Side-chain substitutions in a minibinder against a Streptomyces ATP-binding protein

The target is an ATP-binding protein from Streptomyces jumonjinensis.

Target sequence: MHDRTSDQGDAAVDSEQLGAMTLYPVAESVPLARRWFRKLITRHQPECSLDDCLLMLSELVTNAVSYAEAEEEWRVRVDWRREERSLHVRVHSPGHPASVRMLHAAGGDEHGRGLWLVDALSDSWAVDRSEHGGTVVSFVLDKAWPE

Starting binder sequence: MIRHDGITLERLDPDRVRLRGDLDDRRTVDRSLALAQEQLPVNLDVAPSKVFRLHAGERVPPPPDVDVSVEGDTVTIDASRRRR

The predicted pose of the binder on its target:
């Protein structure tokens, strides 16, 4: 078996978490998430379109709130990090990655519409299993900082 | 004073809010905490279960950055310690 974990454990990872927030699973948290992300990311002076970033964040948080609304004690988590020049934004929800991908493929409903927007505005995006349980949806803006 | 879906919110000063609502209802507690989070200058991290336990009369350690008290249907959240 190849030892692939040694590459990640040798500080070869050029990734820095810039911030995080935890939100209650209610609709009121969507405008709050935008306001706080804008406040907290501005100190890092990204050069990407903050408006696009906020729009994508809003859609992902809206989806996450919908999934978490029926779950006991679940809270929506958001974190963001810098990798080289790229800004990575991650939104965690209790949904299953396969279900999120199916809703995107179907199109036309509120959950699928949000992922369409992320697909259109981000440089790349992914749906993965969250370390907090459930799903994490992430988007990347490749040129958020100069070299 | 703000009224929103069975919750009333009163801002006592820049660092303190008072919320009134049905504290036996999970959605009301979640929504109340979100409204408080929007009004206060902190990233509020108060577990809904802490509100339920305080409502039941339990002694609960305060969060590190805020003071939370519950009396009847009223929650008071005071973030003034965080601003010092």
């Amino acid at each position: 078996m190849h030892d692939r974990t040694s590459d990640q454990g040798d500080a070869a990872v050029d990734s820095e978490q810039l911030g995080a927030m935890t939100l209650y699973p209610v609709a009121e948290s969507v405008p709050l998430a935008r306001r706080w992300f804008r406040k907290l990311i501005t100190r890092h002076q990204p050069e990407c379109s903050l408006d696009d970033c906020l729009l994508m964040l809003s859609e992902l948080v809206t989806n996450a709130v919908s999934y978490a609304e029926a779950e006991e004690e679940w809270r929506v988590r958001v974190d963001w990090r810098r990798e080289e020049r790229s800004l990575h934004v991650r939104v965690h929800s209790p949904g299953h990655p396969a279900s999120v991908r199916m809703l995107h493929a179907a199109g036309g409903d509120e959950h699928g519409r949000g992922l369409w927007l992320v697909d259109a505005l981000s440089d790349s995006w992914a749906v993965d299993r969250s370390e907090h349980g459930g799903t994490v949806v992430s988007f990347v803006l490749d040129k958020a900082w100069p070299e | 004073m703000i009224r929103h879906d069975g919750i009333t919110l009163e801002r006592l000063d820049p660092d303190r809010v008072r919320l009134r609502g049905d504290l036996d209802d999970r959605r009301t507690v979640d929504r109340s905490l979100a409204l408080a989070q929007e009004q206060l200058p902190v990233n509020l991290d108060v577990a809904p279960s802490k509100v339920f336990r305080l409502h039941a009369g339990e002694r609960v350690p305060p969060p590190p950055d805020v003071d939370v008290s519950v009396e009847g249907d009223t929650v008071t959240i005071d973030a003034s310690r965080r601003r010092r």

All structures and binding effects described here are computed predictions, not measurements.

The first variant combines R27N, R31Q, L33I and P48Q in the binder, and the predicted effect on binding is unfavorable. In the parent sequence, Arg31 forms a salt bridge with target Glu28 and lies against target Val26, Leu33 and Pro48 rest on target Tyr24, and Arg27 only grazes target Glu69. The variant cannot be placed reliably on the target. Losing the charge pair or reshaping the surface around the tyrosine could each be responsible.

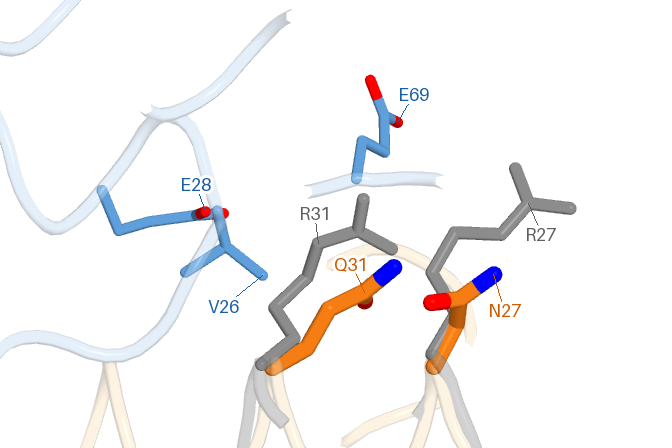
Close-up of R31Q and R27N laid onto the parent pose, with old side chains in gray, new ones in orange, and target Val26, Glu28 and Glu69 in blue. Each close-up shows one of several predicted models, with close polar atoms joined by dashes; a bond that most other predictions lack is treated as absent in the text.

Modeling suggests that, upon R31F and E38I, the binder loses affinity. Phenylalanine cannot replace the salt bridge from binder Arg31 to target Glu28, while binder Glu38 has only marginal contact with target Leu32 and Arg35. No clear binding mode emerges, so the missing positive charge is only a suspect.

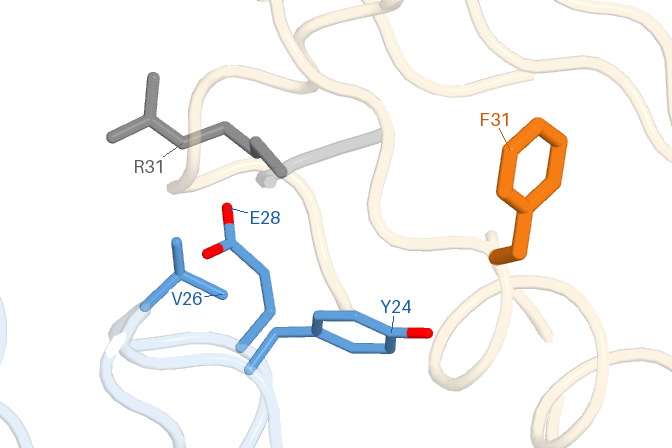
R31F laid onto the parent pose, with target Tyr24, Val26 and Glu28.

Together, R27N, D30K, Q37W and E38F leave a weaker predicted binder. Of the residues replaced, only Gln37 is well engaged, lying against target Leu32 and Trp36. Tryptophan may be too bulky there, but the modeled complex is too uncertain to separate the substitutions.

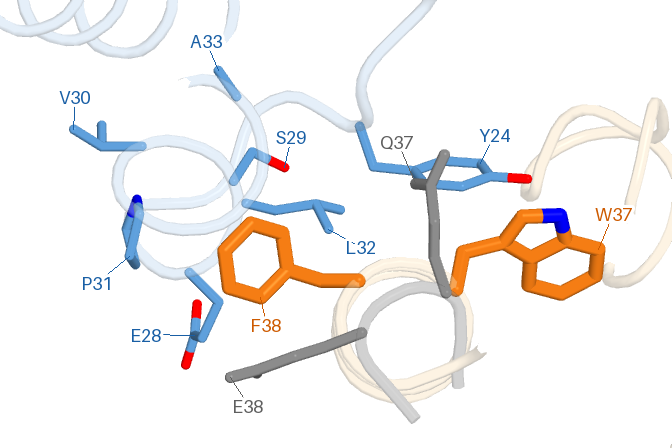
Q37W and E38F laid onto the parent pose, with target residues including Tyr24, Glu28, Ser29 and Leu32.

If you make D30L, predicted binding goes up. Asp30, in the binder's first helix, hardly reaches target Tyr24, Pro25 and Val26, whereas leucine settles against Val26. A hydrocarbon side chain probably suits this largely nonpolar patch better than a carboxylate, which is costly to strip of water. Elsewhere, binder Arg26 gains a salt bridge with target Glu72, and binder Ser49 a hydrogen bond to target Glu73. This variant becomes the parent sequence.

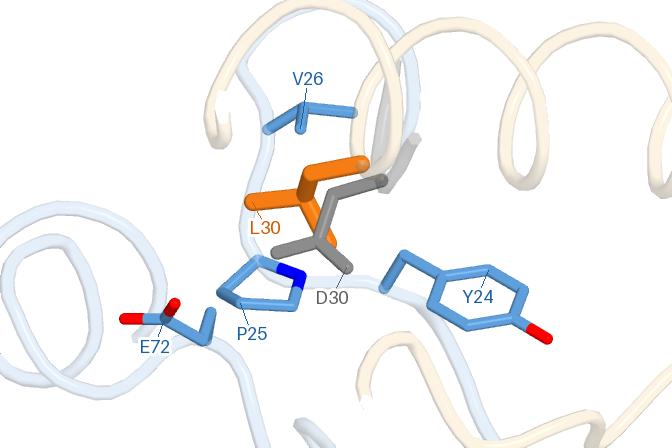
D30L with target Tyr24, Pro25, Val26 and Glu72.

Relative to the parent sequence, D45T makes the predicted interaction much weaker. Asp45, in a binder loop, forms a salt bridge with target Arg75. Threonine has no charge to offer, and the variant finds no dependable position on the target. In this background, the loop apparently needs that charge pair.

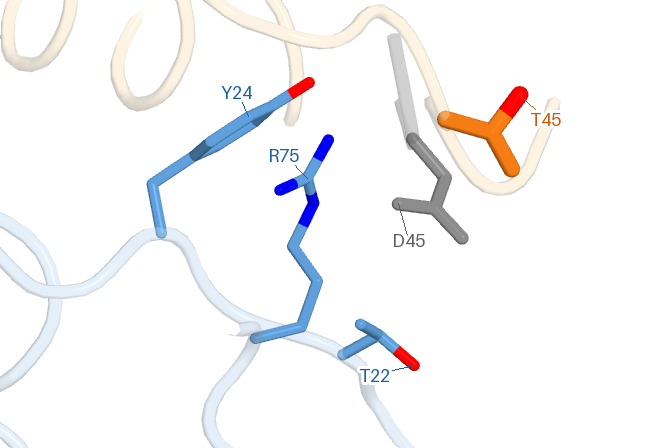
D45T with target Thr22, Tyr24 and Arg75.

For V42P, D45T, S49A and F52R together, the computed verdict is favorable. Thr45 now hydrogen-bonds to target Arg75 and nestles against it and target Thr22 and Tyr24. Arg52, in the binder's second helix, makes a salt bridge with target Glu72, which phenylalanine only brushed. Ala49 gives up the serine's hydrogen bonds to target Glu73, and Pro42, like the valine before it, only skims target Trp36. Binder Asn43 trades contact with that tryptophan for a hydrogen bond to the backbone of target Ala20.

The same D45T therefore fares very differently in different company. The new salt bridge or a proline-stiffened loop may compensate for the lost charge, though neither is tested alone. All four substitutions are carried forward.

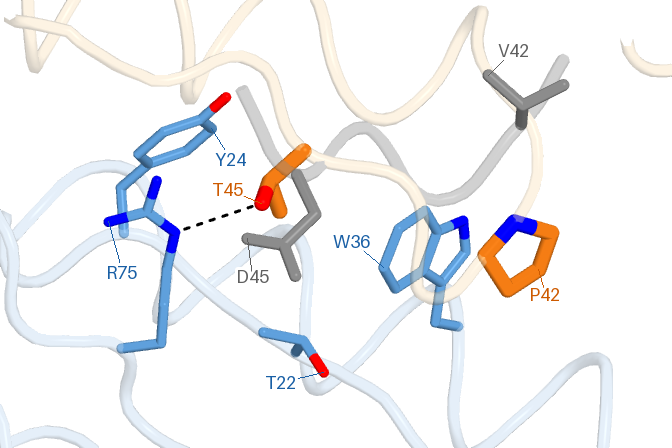
D45T and V42P with target Thr22, Tyr24, Trp36 and Arg75.

With V46I and A47S, modeling suggests that the binder gains affinity. Binder residue 46 hydrogen-bonds to target Tyr24 through its backbone, and isoleucine preserves this. Ala47 is only loosely near target Glu73 and Arg75, whereas the serine hydroxyl bonds to Glu73. That bond is the likelier source of the gain, which comes even as binder His4 and Arg31 lose some packing. Both substitutions join the parent sequence.

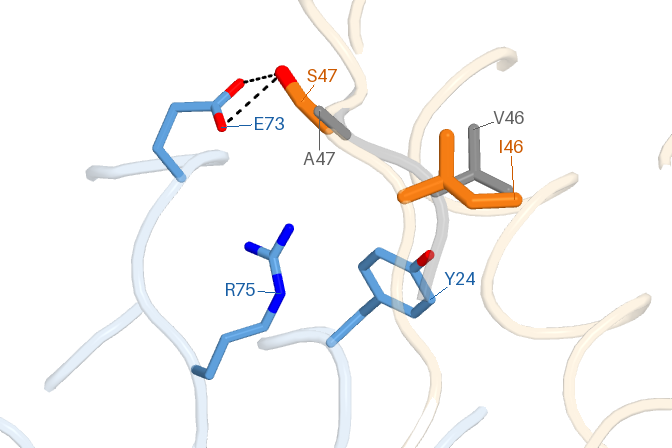
V46I and A47S with target Tyr24, Glu73 and Arg75.

The combination of R31H, E38K and A49Y leaves a much weaker predicted binder. His31 touches target Val26 but lacks the arginine's salt bridge with target Glu28. Binder Glu38 pairs with target Arg35 in the current parent, and lysine keeps only the contact with target Leu32 while bringing a like charge toward that arginine. Tyr49 loses the alanine's backbone hydrogen bond to target Glu73. The broken charge pairs plausibly account for much of the drop.

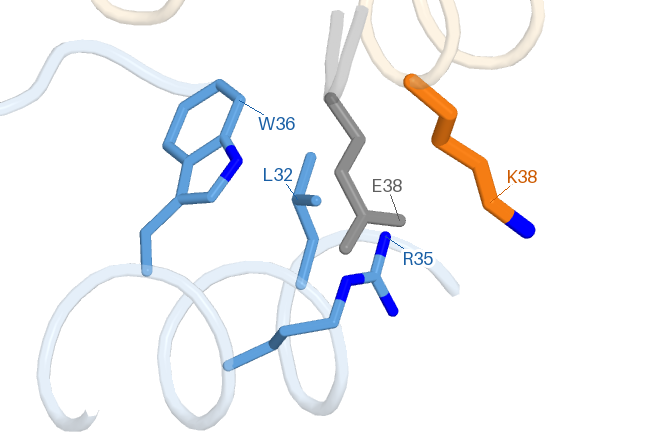
E38K with target Leu32, Arg35 and Trp36.

If you make L40F, predicted binding stays about where it is. Leucine and phenylalanine at this binder loop position both sit at the fringe of target Trp36, so the aromatic ring adds no real contact. The parent sequence is unchanged.

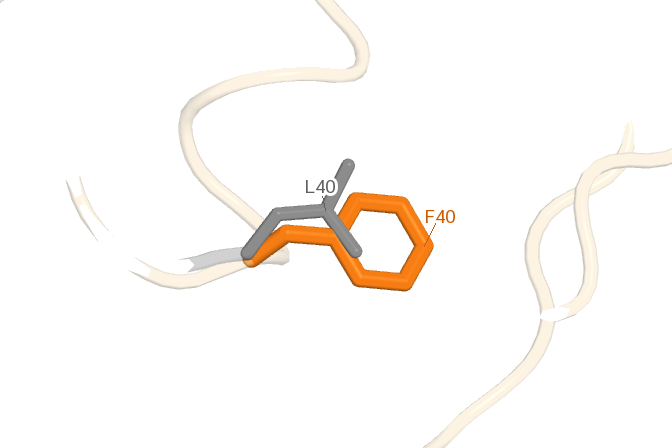
L40F, with no target residue close enough to be drawn.

Compared with the parent sequence, L30F, L35I, E38M and T45S make the modeled interaction much weaker. Phe30 exchanges the leucine's contact with target Tyr24 for one with target Pro25. Binder Ile35 loses the leucine's contact with target Glu28, and Met38 cannot form the salt bridge with target Arg35. Ser45 keeps the hydrogen bond to target Arg75 but, lacking threonine's methyl group, no longer fits snugly against the target. Binder Ala34 and Gln37 also switch partners, suggesting that the first helix shifts.

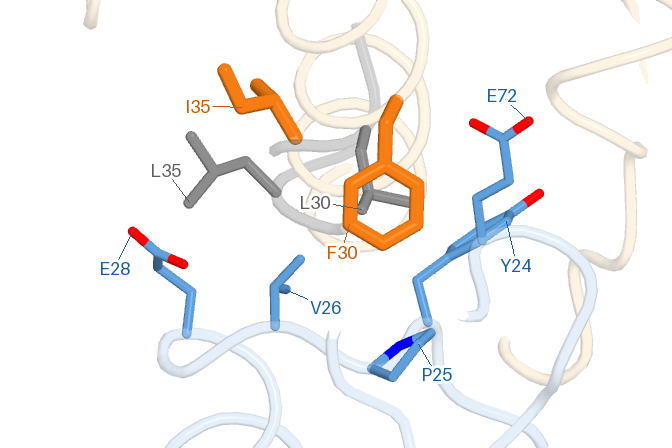
L30F and L35I with target Tyr24, Pro25, Val26, Glu28 and Glu72.

The set Q37E, P42M and S47N is predicted to be strongly unfavorable. In the parent, binder Gln37 donates a hydrogen bond to the backbone of target Thr22 and lies among target Tyr24, Leu32 and Trp36. Binder Pro42 now rests on target Met21 and Trp36 and pairs backbone to backbone with Thr22, while Ser47 bonds to target Glu73. The variant has no trustworthy pose. One possible cause is that charged glutamate cannot donate the glutamine's hydrogen bond and is poorly suited to those nonpolar neighbors.

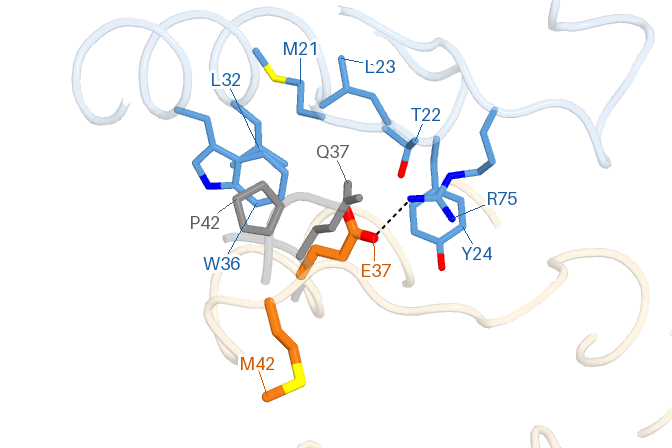
Q37E and P42M with target residues including Met21, Thr22, Tyr24, Leu32 and Trp36.

Modeling suggests that R26I costs the binder a great deal of affinity. Arg26, in the first helix, forms a salt bridge with target Glu72. Isoleucine is shorter and uncharged, and with it the model no longer settles on a binding mode. Since nothing else changes, the arginine itself appears important, probably for its reach and its charged tip.

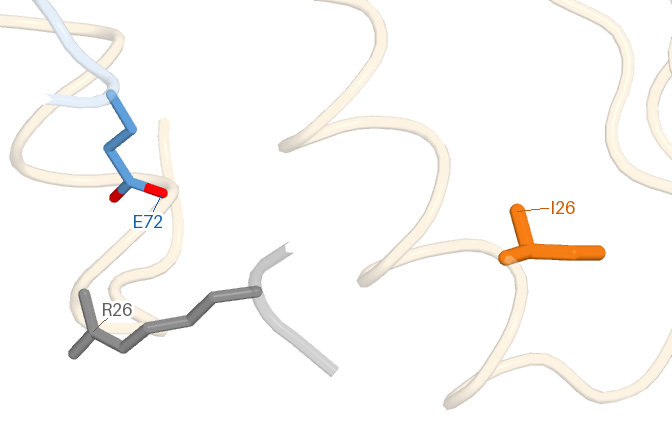
R26I laid onto the parent pose, with target Glu72.

Taken together, R27I, L40F and K50Y leave a stronger predicted binder. Binder positions 27 and 50 make no lasting contact with the target before or after, and position 40 stays peripheral to target Trp36. Packing appears elsewhere, with binder His4 on target Glu28, binder Arg26 on target Glu72 and binder Arg31 on target Val26. The new side chains' own contacts do not explain the gain, and L40F alone is neutral, so the effect may be indirect. All three substitutions are carried forward.

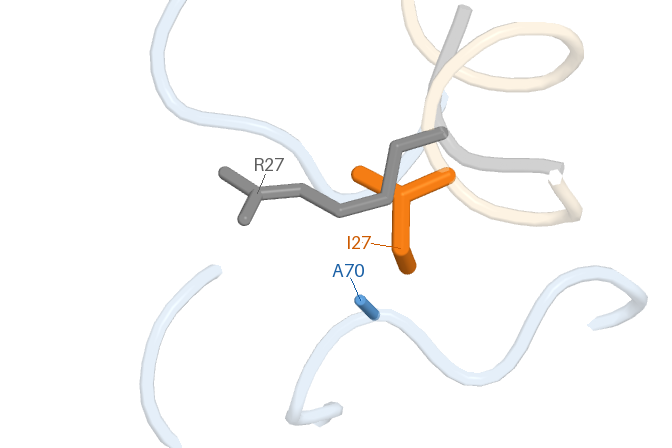
R27I with target Ala70.

If you make H4R, L30M and T45M, predicted binding goes down. His4, on the binder's first strand, hydrogen-bonds to target Glu28, yet arginine makes no persistent contact despite its complementary charge. Met30 loses the leucine's contact with target Tyr24. Met45 retains the threonine's packing but has no hydroxyl for target Arg75. Binder residues 42, 43 and 47 lose hydrogen bonds too, which suggests that the loop loosens.

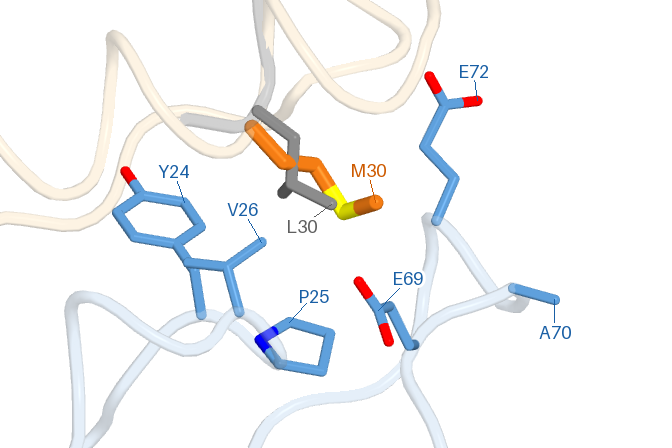
L30M with target residues including Tyr24, Pro25, Val26 and Glu72.

Relative to the parent sequence, R26A, L33Q, P42R and P48R make the predicted interaction far weaker. In this parent, binder Arg26 bonds to the backbone of target Ala70 and lies along target Glu72, which alanine is too short to imitate. The other changes put polar or charged groups where binder Leu33 and Pro48 cover target Tyr24 and binder Pro42 covers target Met21 and Trp36. The variant's placement is uncertain, and any of these changes could contribute.

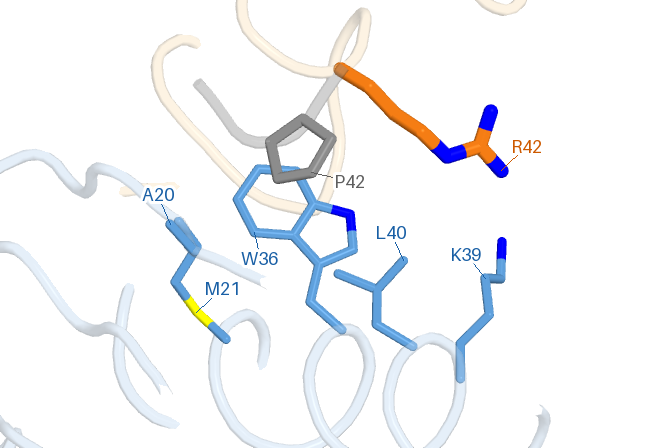
P42R laid onto the parent pose, with target residues including Ala20, Met21 and Trp36.

For R31A, N43A and I46L, the computed call is strongly unfavorable. The alanines remove the side chains of binder Arg31, which pairs with target Glu28, and binder Asn43, which now bonds to target Thr22 and touches target Met21. Leucine at 46 could in principle keep the backbone bond to target Tyr24. With no reliable complex to inspect, the lost polar side chains are the likelier causes.

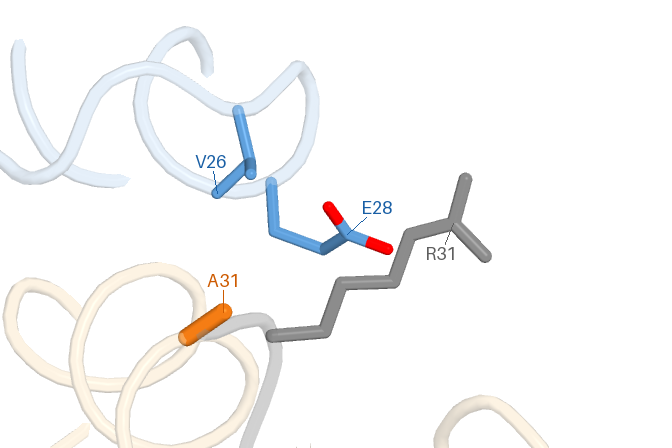
R31A laid onto the parent pose, with target Val26 and Glu28.

Upon Q37V and P48V, modeling suggests a large loss of affinity. Valine has neither the length nor the amide with which binder Gln37 reaches the backbone of target Thr22. At 48, it replaces a proline that fits against target Tyr24 and Glu72. The model gives no convincing pose, and the two effects cannot be separated.

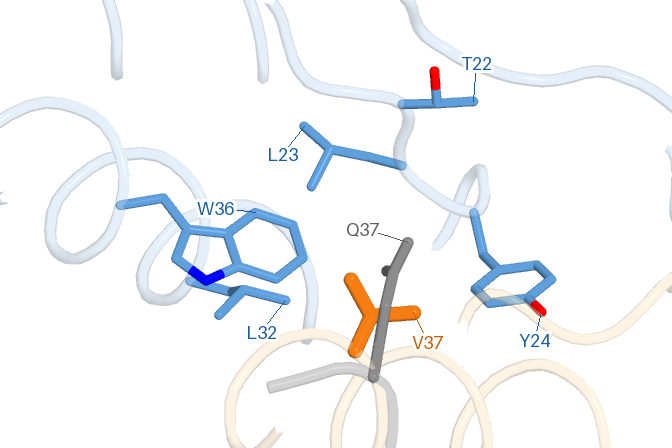
Q37V laid onto the parent pose, with target Thr22, Leu23, Tyr24, Leu32 and Trp36.

The best design overall is the parent sequence reached with R27I, L40F and K50Y, which also carries D30L, V42P, D45T, V46I, A47S, S49A and F52R. It is predicted to bind far better than the starting design, and its interface is modeled with confidence.

Final binder sequence: MIRHDGITLERLDPDRVRLRGDLDDRITVLRSLALAQEQFPPNLTISPAYVRRLHAGERVPPPPDVDVSVEGDTVTIDASRRRR

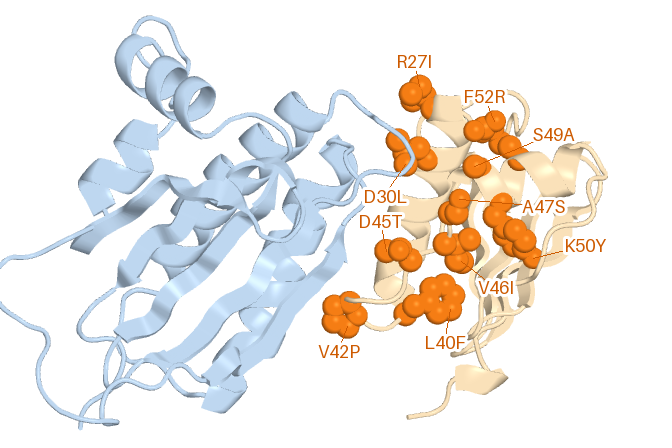
The whole final complex, with the target in pale blue, the binder in pale orange, and side chains that differ from the start as orange spheres.

The predictions favor a binder that covers target Tyr24 and its neighbors with compact nonpolar side chains: leucine at binder positions 30 and 33, alanine at 34 and proline at 48. Binder Gln37 and Pro42 extend this cover toward target Trp36 and, with Asn43, hydrogen-bond to target Thr22.

Around that center, the predictions favor matched polar partners. Binder Arg31 and His4 meet target Glu28, binder Glu38 meets target Arg35, and binder Arg26 and Arg52 meet target Glu72. Small hydroxyl side chains suit the loop, with binder Ser47 at target Glu73 and binder Thr45 at target Arg75, although threonine is favored only alongside accompanying substitutions.

The changes to avoid are removing binder Arg26 or Arg31, replacing Gln37, dropping or reversing the charge at 38, and putting charge against the nonpolar center. Single substitutions support leucine over aspartate at 30 and arginine over isoleucine at 26. Most other preferences are inferred from combined changes and are less certain.